The target was a HIT domain-containing protein from the Terrabacteria group.

Target sequence: MIKMNCIFCKIIKGDIPSYTIYEDDIVKVFLDVNPMSPGHMLIIPKKHFENLDDIDIDTLTHINEIAKKMHILLKEKLNIDGMSIIQNNGDVQEVKHYHMHLKPYYKENNGISVEEVYKKLIG

Starting nanobody, numbered sequentially along the chain: EVQLVESGGGVVQPGGSLRLSCAASGFTVSRAIMYWYRQAAGIERELIASITGVGLTYYVDSVKGRFTISRDNSENTMYLQMNSLRAEDTGLYYCASFPAPSGPSEPPRKYWGQGTLVTVSS

A model of the two together, with the target as the first chain:
């Protein structure tokens, strides 16, 4: 189900552009434009689920499979030293559409832009 | 200027094969996500396959094992090899992509080809 007022649903429809890294019939993966670190990306389901309360197990399983593939990509292209996976529920959610954050960690600070990160991850 | 041009569509019998091509200009296919979509009459466009710049592929379940997405970087062209075609594969096939950003600080736009018609009928 697509919701008209949801910013992530608008990104899925293409009404709001995104730095898309991967897409299939279940999920879209794109870069956070206000990243906590270079390579910070979001995995979102295309169907509107609010959080853990309404998302189904098969969709969760698929999101985690894609997270594993993105972890490999981040290691290969950005030489990350670690990665945190964060999924907020309840009052800590800024957007009421399920999203899994992949937040890279680096021992040495680097300041490469979202645009430069996109170029590295895409090709 | 970005352009995507599909070719290779046609009429084929059930069980047959076709190879679709998507020739790209204005960007390099190896540095973009390339997509194949299918649109049957009365239905919204359906994503059926994709390939990332690093070669990660996706196929919708209805085409897995029958269709293969690939690209030829020297020809700047993406392909869809379609085997074991069925009547339900009939439709207009589009390629699409997110090429490099059009300006600094802006995410790339999705570009579409005009489509090539595939008809599977006896």
């Amino acid at each position: 189900m697509i919701k008209m007022n949801c910013i992530f649903c608008k990104i899925i429809k293409g009404d709001i552009p995104s730095y898309t890294i991967y897409e299939d019939d279940i999920v879209k993966v794109f870069l956070d434009v206000n990243p906590m670190s270079p390579g910070h990306m979001l995995i979102i389901p295309k169907k509107h689920f609010e959080n853990l309360d309404d998302i189904d197990i098969d969709t969760l399983t698929h999101i985690n499979e894609i997270a594993k593939k993105m972890h490999i990509l981040l290691k290969e292209k950005l030489n990350i030293d670690g990665m945190s996976i964060i999924q907020n529920n309840g009052d800590v959610q800024e957007v009421k559409h399920y999203h899994m954050h992949l937040k890279p960690y680096y021992k040495e600070n680097n300041g490469i832009s979202v645009e430069e990160v996109y170029k590295k991850l895409i090709g | 200027e970005v352009q995507l041009v599909e070719s290779g569509g046609g009429v084929v019998q059930p069980g047959g094969s076709l190879r679709l091509s998507c020739a790209a200009s204005g960007f390099t296919v190896s540095r973009a996500i390339m997509y194949w979509y299918r649109q049957a009459a009365g239905i919204e466009r359906e994503l059926i396959a994709s390939i990332t710049g690093v070669g990660l592929t996706y196929y919708v379940d209805s085409v897995k094992g029958r269709f293969t997405i690939s690209r030829d970087n020297s020809e700047n062209t993406m392909y869809l090899q379609m085997n074991s075609l069925r009547a339900e594969d009939t439709g207009l096939y589009y390629c699409a992509s997110f090429p490099a950003p059009s300006g600094p600080s802006e995410p790339p736009r999705k570009y579409w080809g005009q489509g090539t018609l595939v008809t599977v009928s006896s």

All structures here were computed, and the binding outcomes are predictions drawn from them rather than measurements.

## Trial 1: E106R

E106R was predicted to come out behind the starting nanobody, which served as the template. E106, in CDR3, had hydrogen-bonded through its backbone to target Y19. Arginine could in principle do the same, so that contact did not explain the result, and the variant could not be placed reliably on the target.

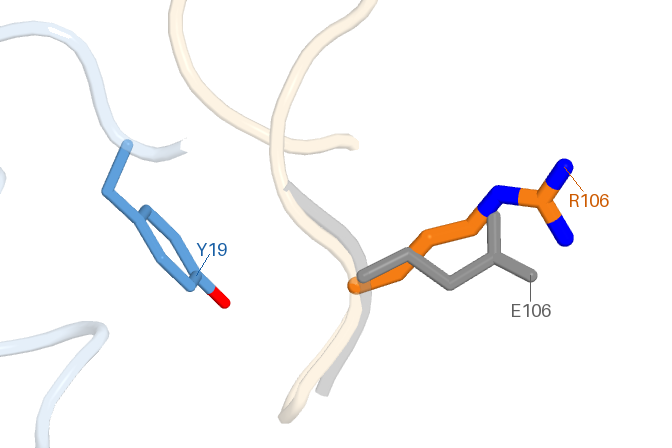
E106R beside target Y19, with the old side chain gray, the new one orange and the target residue blue. Dashes in these pictures mark polar contacts in a single prediction; the text counts only contacts that most of the models share.

## Trial 2: S50G

With S50G, the complex was expected to be less stable. The CDR2 serine had hydrogen-bonded to the backbone of target E23. Glycine has no hydroxyl and makes the chain more flexible, either of which may have contributed to its uncertain placement.

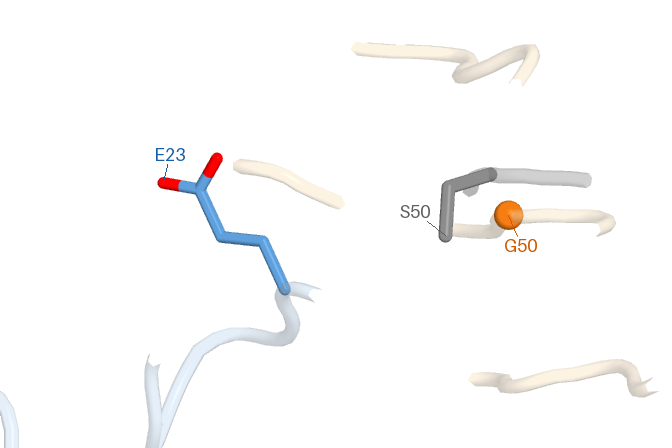
S50G with target E23.

## Trial 3: A100L

For A100L, predicted binding was about unchanged, and the template kept its alanine. A100, in CDR3, had made no consistent contact, whereas leucine reached target Y118 and K119. There was evidently room for a larger side chain, but the extra packing brought no clear benefit.

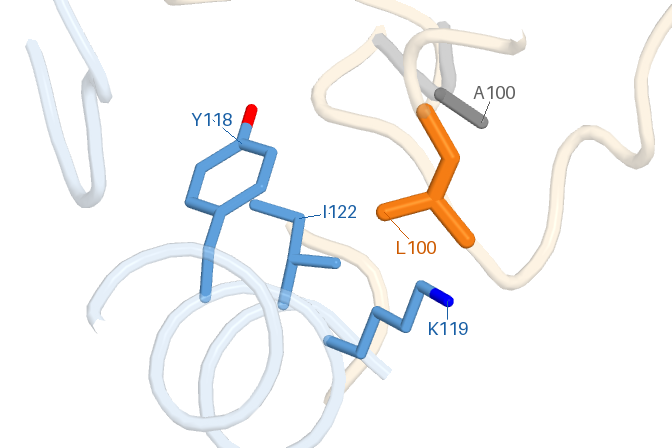
A100L with target Y118, K119 and I122.

## Trial 4: P104Y

The modelled grip of the P104Y variant loosened. This CDR3 proline had only grazed target E115, so there was little contact to lose. No convincing arrangement emerged with tyrosine, whose bulky ring may have been hard for the loop to accommodate.

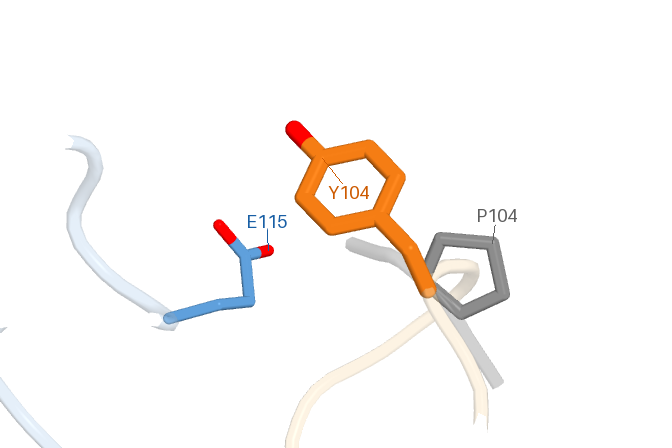
P104Y with target E115.

## Trial 5: Y35W

When the binder carried Y35W, its predicted affinity fell. Y35, in CDR1, had both lain against target E23 and hydrogen-bonded to it. The variant's contacts were uncertain, but the larger indole probably could not put a donor where the tyrosine hydroxyl had been.

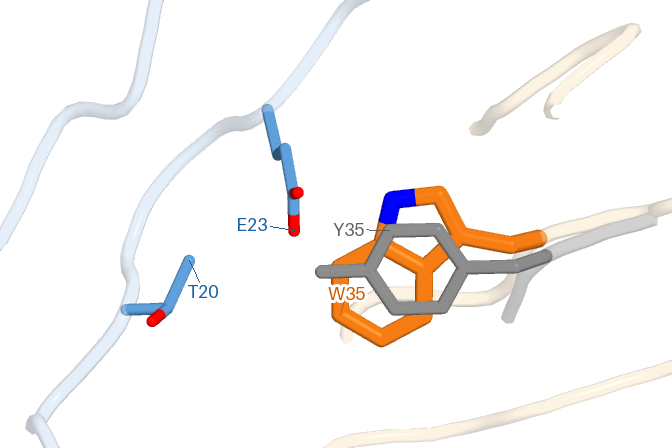
Y35W with target T20 and E23.

## Trial 6: V54A

V54A came out behind the template in the predictions. The CDR2 valine had rested on L73, in a target helix, and the alanine variant had no dependable binding mode. A lone methyl group was probably too short to preserve that hydrophobic contact.

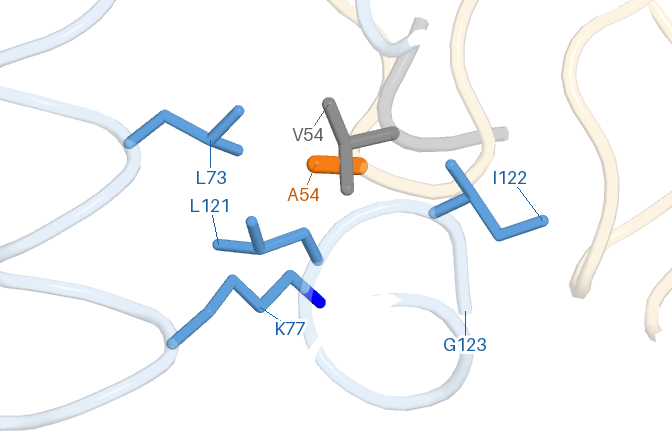
V54A with target L73, K77, L121 and I122.

## Trial 7: P108E

Once the binder acquired P108E, the computed complex was less stable. P108, in CDR3, had sat against target Y19 and Y118, and proline rings pair well with aromatic faces. Glutamate gave no trustworthy pose; a flexible, charged side chain presumably suited this patch poorly.

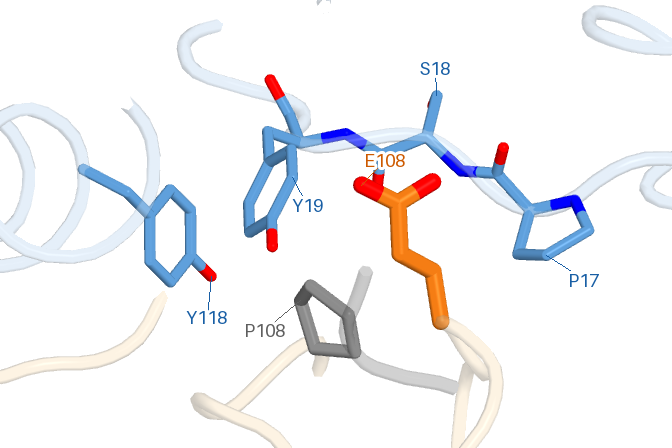
P108E laid onto the template's pose, with target P17, S18, Y19 and Y118.

## Trial 8: P107T

The prediction for P107T was weaker binding than the template's. This CDR3 proline had lain along target P17, S18 and Y19. Threonine's position remained unclear, but removing the ring may have cost both a fitted surface and a restraint on the loop.

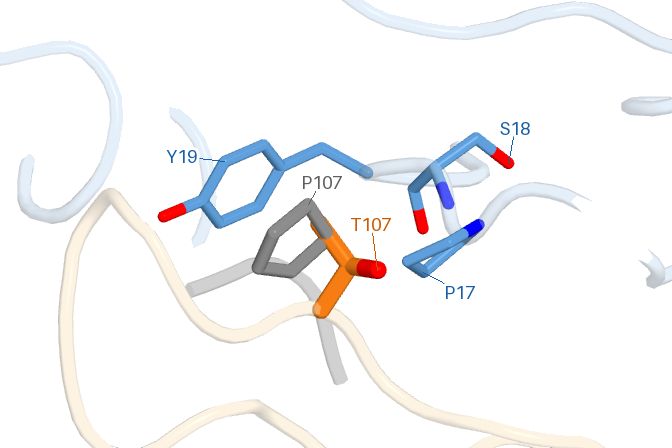
P107T with target P17, S18 and Y19.

## Trial 9: K110R

With K110R, the binder's predicted hold slackened. K110, in CDR3, had formed a salt bridge with target E23. Arginine kept the charge yet could not be positioned with confidence, suggesting that the size and geometry of the charged group also mattered.

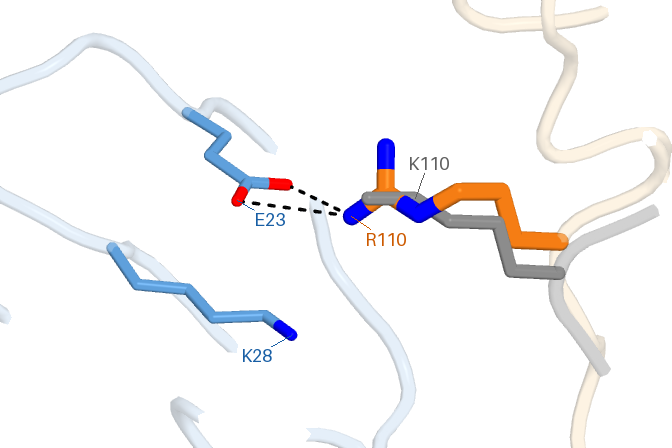
K110R with target E23 and K28.

## Trial 10: Y58K

Y58K lowered the expected affinity. The CDR2 tyrosine had covered target D24 and D25 and hydrogen-bonded to D25. Lysine might seem a natural partner for this acidic loop, but it yielded no well-defined complex, perhaps because charge could not replace the ring's broad packing surface.

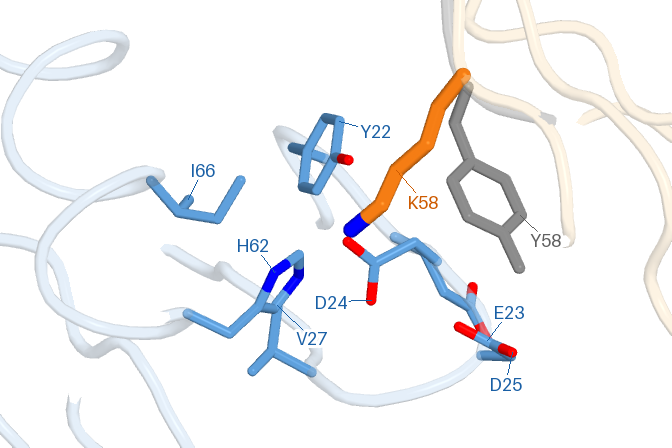
Y58K laid onto the template's pose, with target residues including Y22, D24 and D25.

## Trial 11: P108I

P108I was predicted to trail the template. Isoleucine offered a nonpolar replacement for the proline against target Y19 and Y118, yet the variant's placement was unreliable. Together with P108E, this suggested that proline's shape or backbone constraint mattered beyond hydrophobicity.

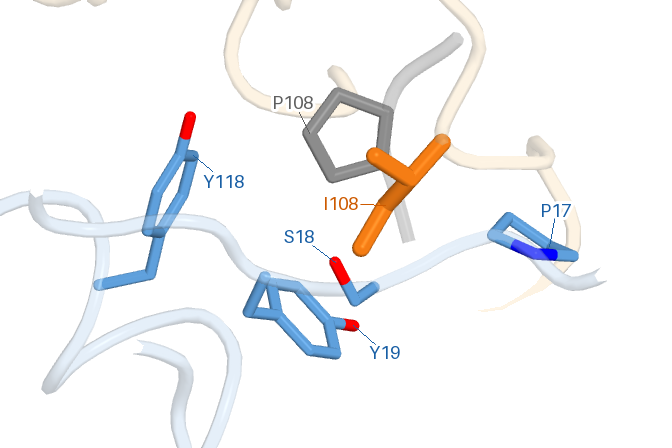
P108I with target P17, S18, Y19 and Y118.

## Trial 12: I33N

I33N made the modelled complex less stable. The CDR1 isoleucine had nestled against target T20, I21 and I122, a largely nonpolar surface. Asparagine's contacts could not be established, but burying its amide there would probably cost hydration with little in return.

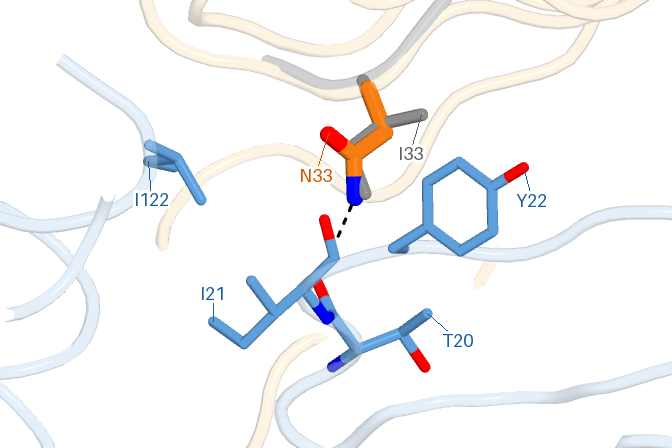
I33N with target T20, I21, Y22 and I122.

## Trial 13: F98Q

For F98Q, predicted binding improved, and the variant became the template. F98, in CDR3, had leaned on target T20 and hydrogen-bonded through its backbone to target Y118. Glutamine kept that backbone bond and added hydrogen bonds to the target's S18 backbone and Y118. Its amide apparently satisfied polar groups that a phenyl ring could not.

Contacts shifted elsewhere in the loop too. Binder A100 gained packing against target Y118, and binder P108 against target S18. Meanwhile, binder E106 lost its bond to target Y19, and binder P107 lost contact with target S18 and Y19.

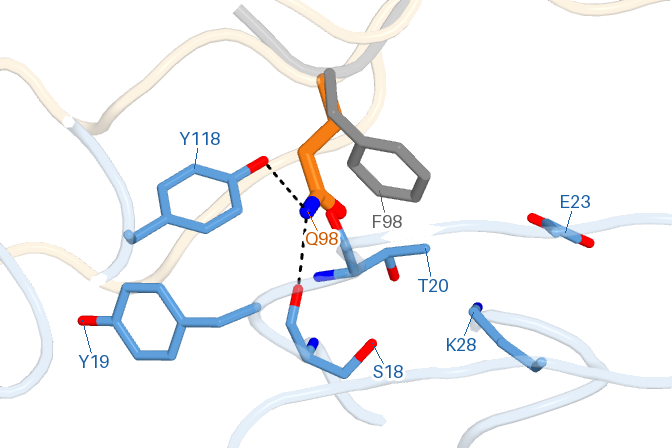
F98Q with target residues including S18, T20 and Y118.

## Trial 14: P108V

The computed grip of the P108V variant was looser than the new template's. Proline had by now been contacting target P17, S18 and Y19, whereas valine met Y19 and Y118. Valine thus reached the tyrosines but gave up the neighbouring target loop, again pointing to a preference for proline's particular shape.

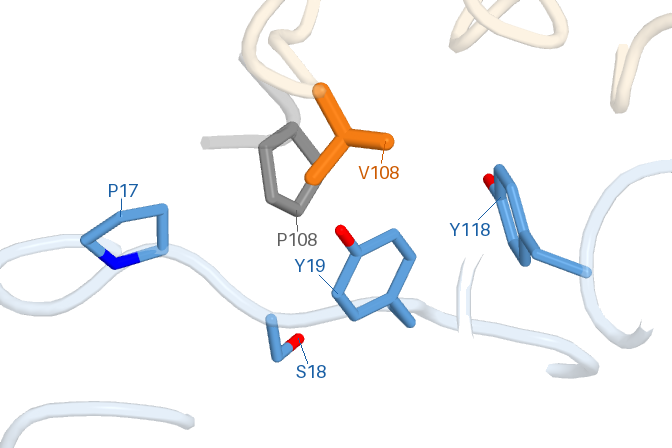
P108V with target P17, S18, Y19 and Y118.

## Trial 15: K110N

With K110N in the binder, predicted affinity dropped. The short, neutral asparagine lost the salt bridge to target E23 and found no lasting contact in its place. Binder Y35 also lost its hydrogen bond to E23, so lysine may have helped hold that glutamate in position.

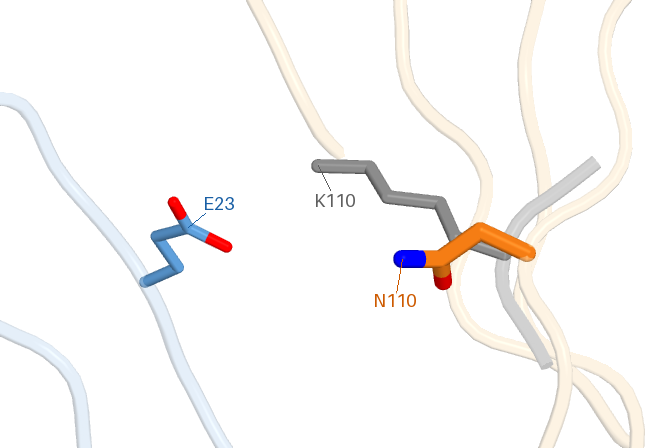
K110N with target E23.

## Trial 16: Y58F

Y58F was predicted to come out ahead, and it joined F98Q in the template. Tyrosine had contacted target Y22, D24 and D25, hydrogen-bonding to the backbone and side chain of D25. Phenylalanine retained only the packing against D24 and D25, so contacts alone did not explain the gain. Possibly the hydroxyl's bonds had not repaid the cost of stripping away its water. Read alongside Y58K, this suggested that the ring was the useful part.

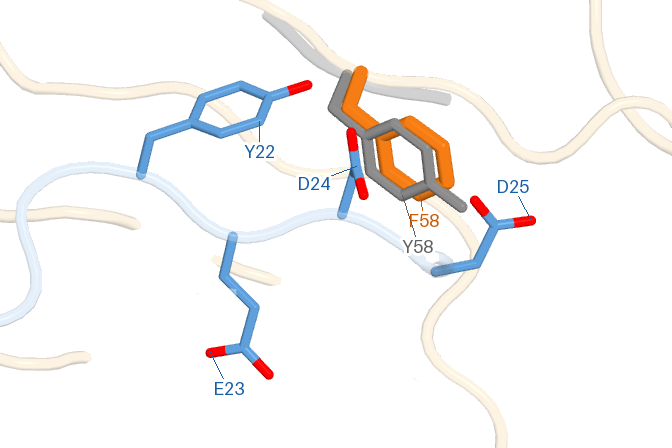
Y58F with target Y22, E23, D24 and D25.

## Trial 17: P104S

With P104S, the complex was expected to be more stable, and the substitution was kept. Serine, like proline, only brushed target E115, leaving no explanation in the contacts. Since tyrosine had fared worse here in an earlier template, a small polar residue may have let CDR3 relax without adding bulk.

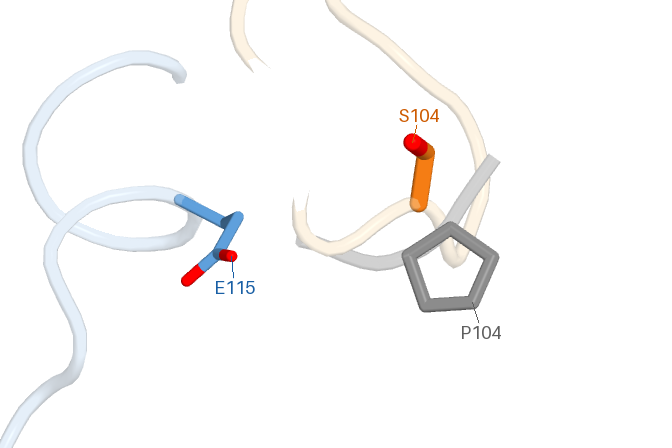
P104S with target E115.

## The final design

The best design carried Y58F+F98Q+P104S and was predicted to bind far better than the starting nanobody, although confidence in its modelled interface was only moderate.

Final sequence: EVQLVESGGGVVQPGGSLRLSCAASGFTVSRAIMYWYRQAAGIERELIASITGVGLTFYVDSVKGRFTISRDNSENTMYLQMNSLRAEDTGLYYCASQPAPSGSSEPPRKYWGQGTLVTVSS

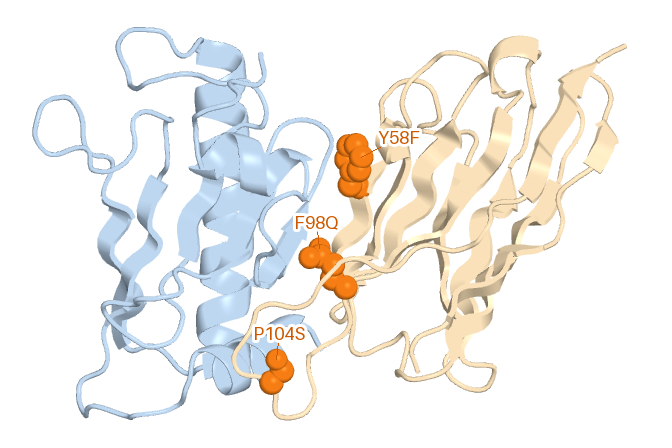
The whole final complex, with the target pale blue, the binder pale orange and the Y58F+F98Q+P104S side chains as orange spheres.

In this model, binder Q98 hydrogen-bonded to target T20 and kept its backbone bond to target Y118, so the amide's partners had changed since it was introduced. Framework residues L47 and V60 lay against the target's acidic E23–D25 stretch, and binder G53 made a backbone-to-backbone hydrogen bond with target I122.

## What this target wanted

The predictions favored a binder that met target E23 with a precise polar arrangement: tyrosine at 35, serine at 50 and lysine at 110. They favored branched hydrophobic residues at binder positions 33 and 54, facing target I21, I122 and L73, and a plain aromatic ring at 58 against target D24 and D25. In CDR3, they preferred a hydrogen-bonding amide at 98, a small serine at the peripheral position 104, and prolines at 107 and 108 against target P17–Y19 and Y118.

They argued against replacing either of those prolines, trimming binder positions 50 or 54, making 33 polar, or enlarging 35 or 104. Positive charge alone was a poor guide despite the target's acidic stretch: lysine at 58 and arginine at 106 or 110 each weakened predicted binding, as did giving up the salt bridge from K110.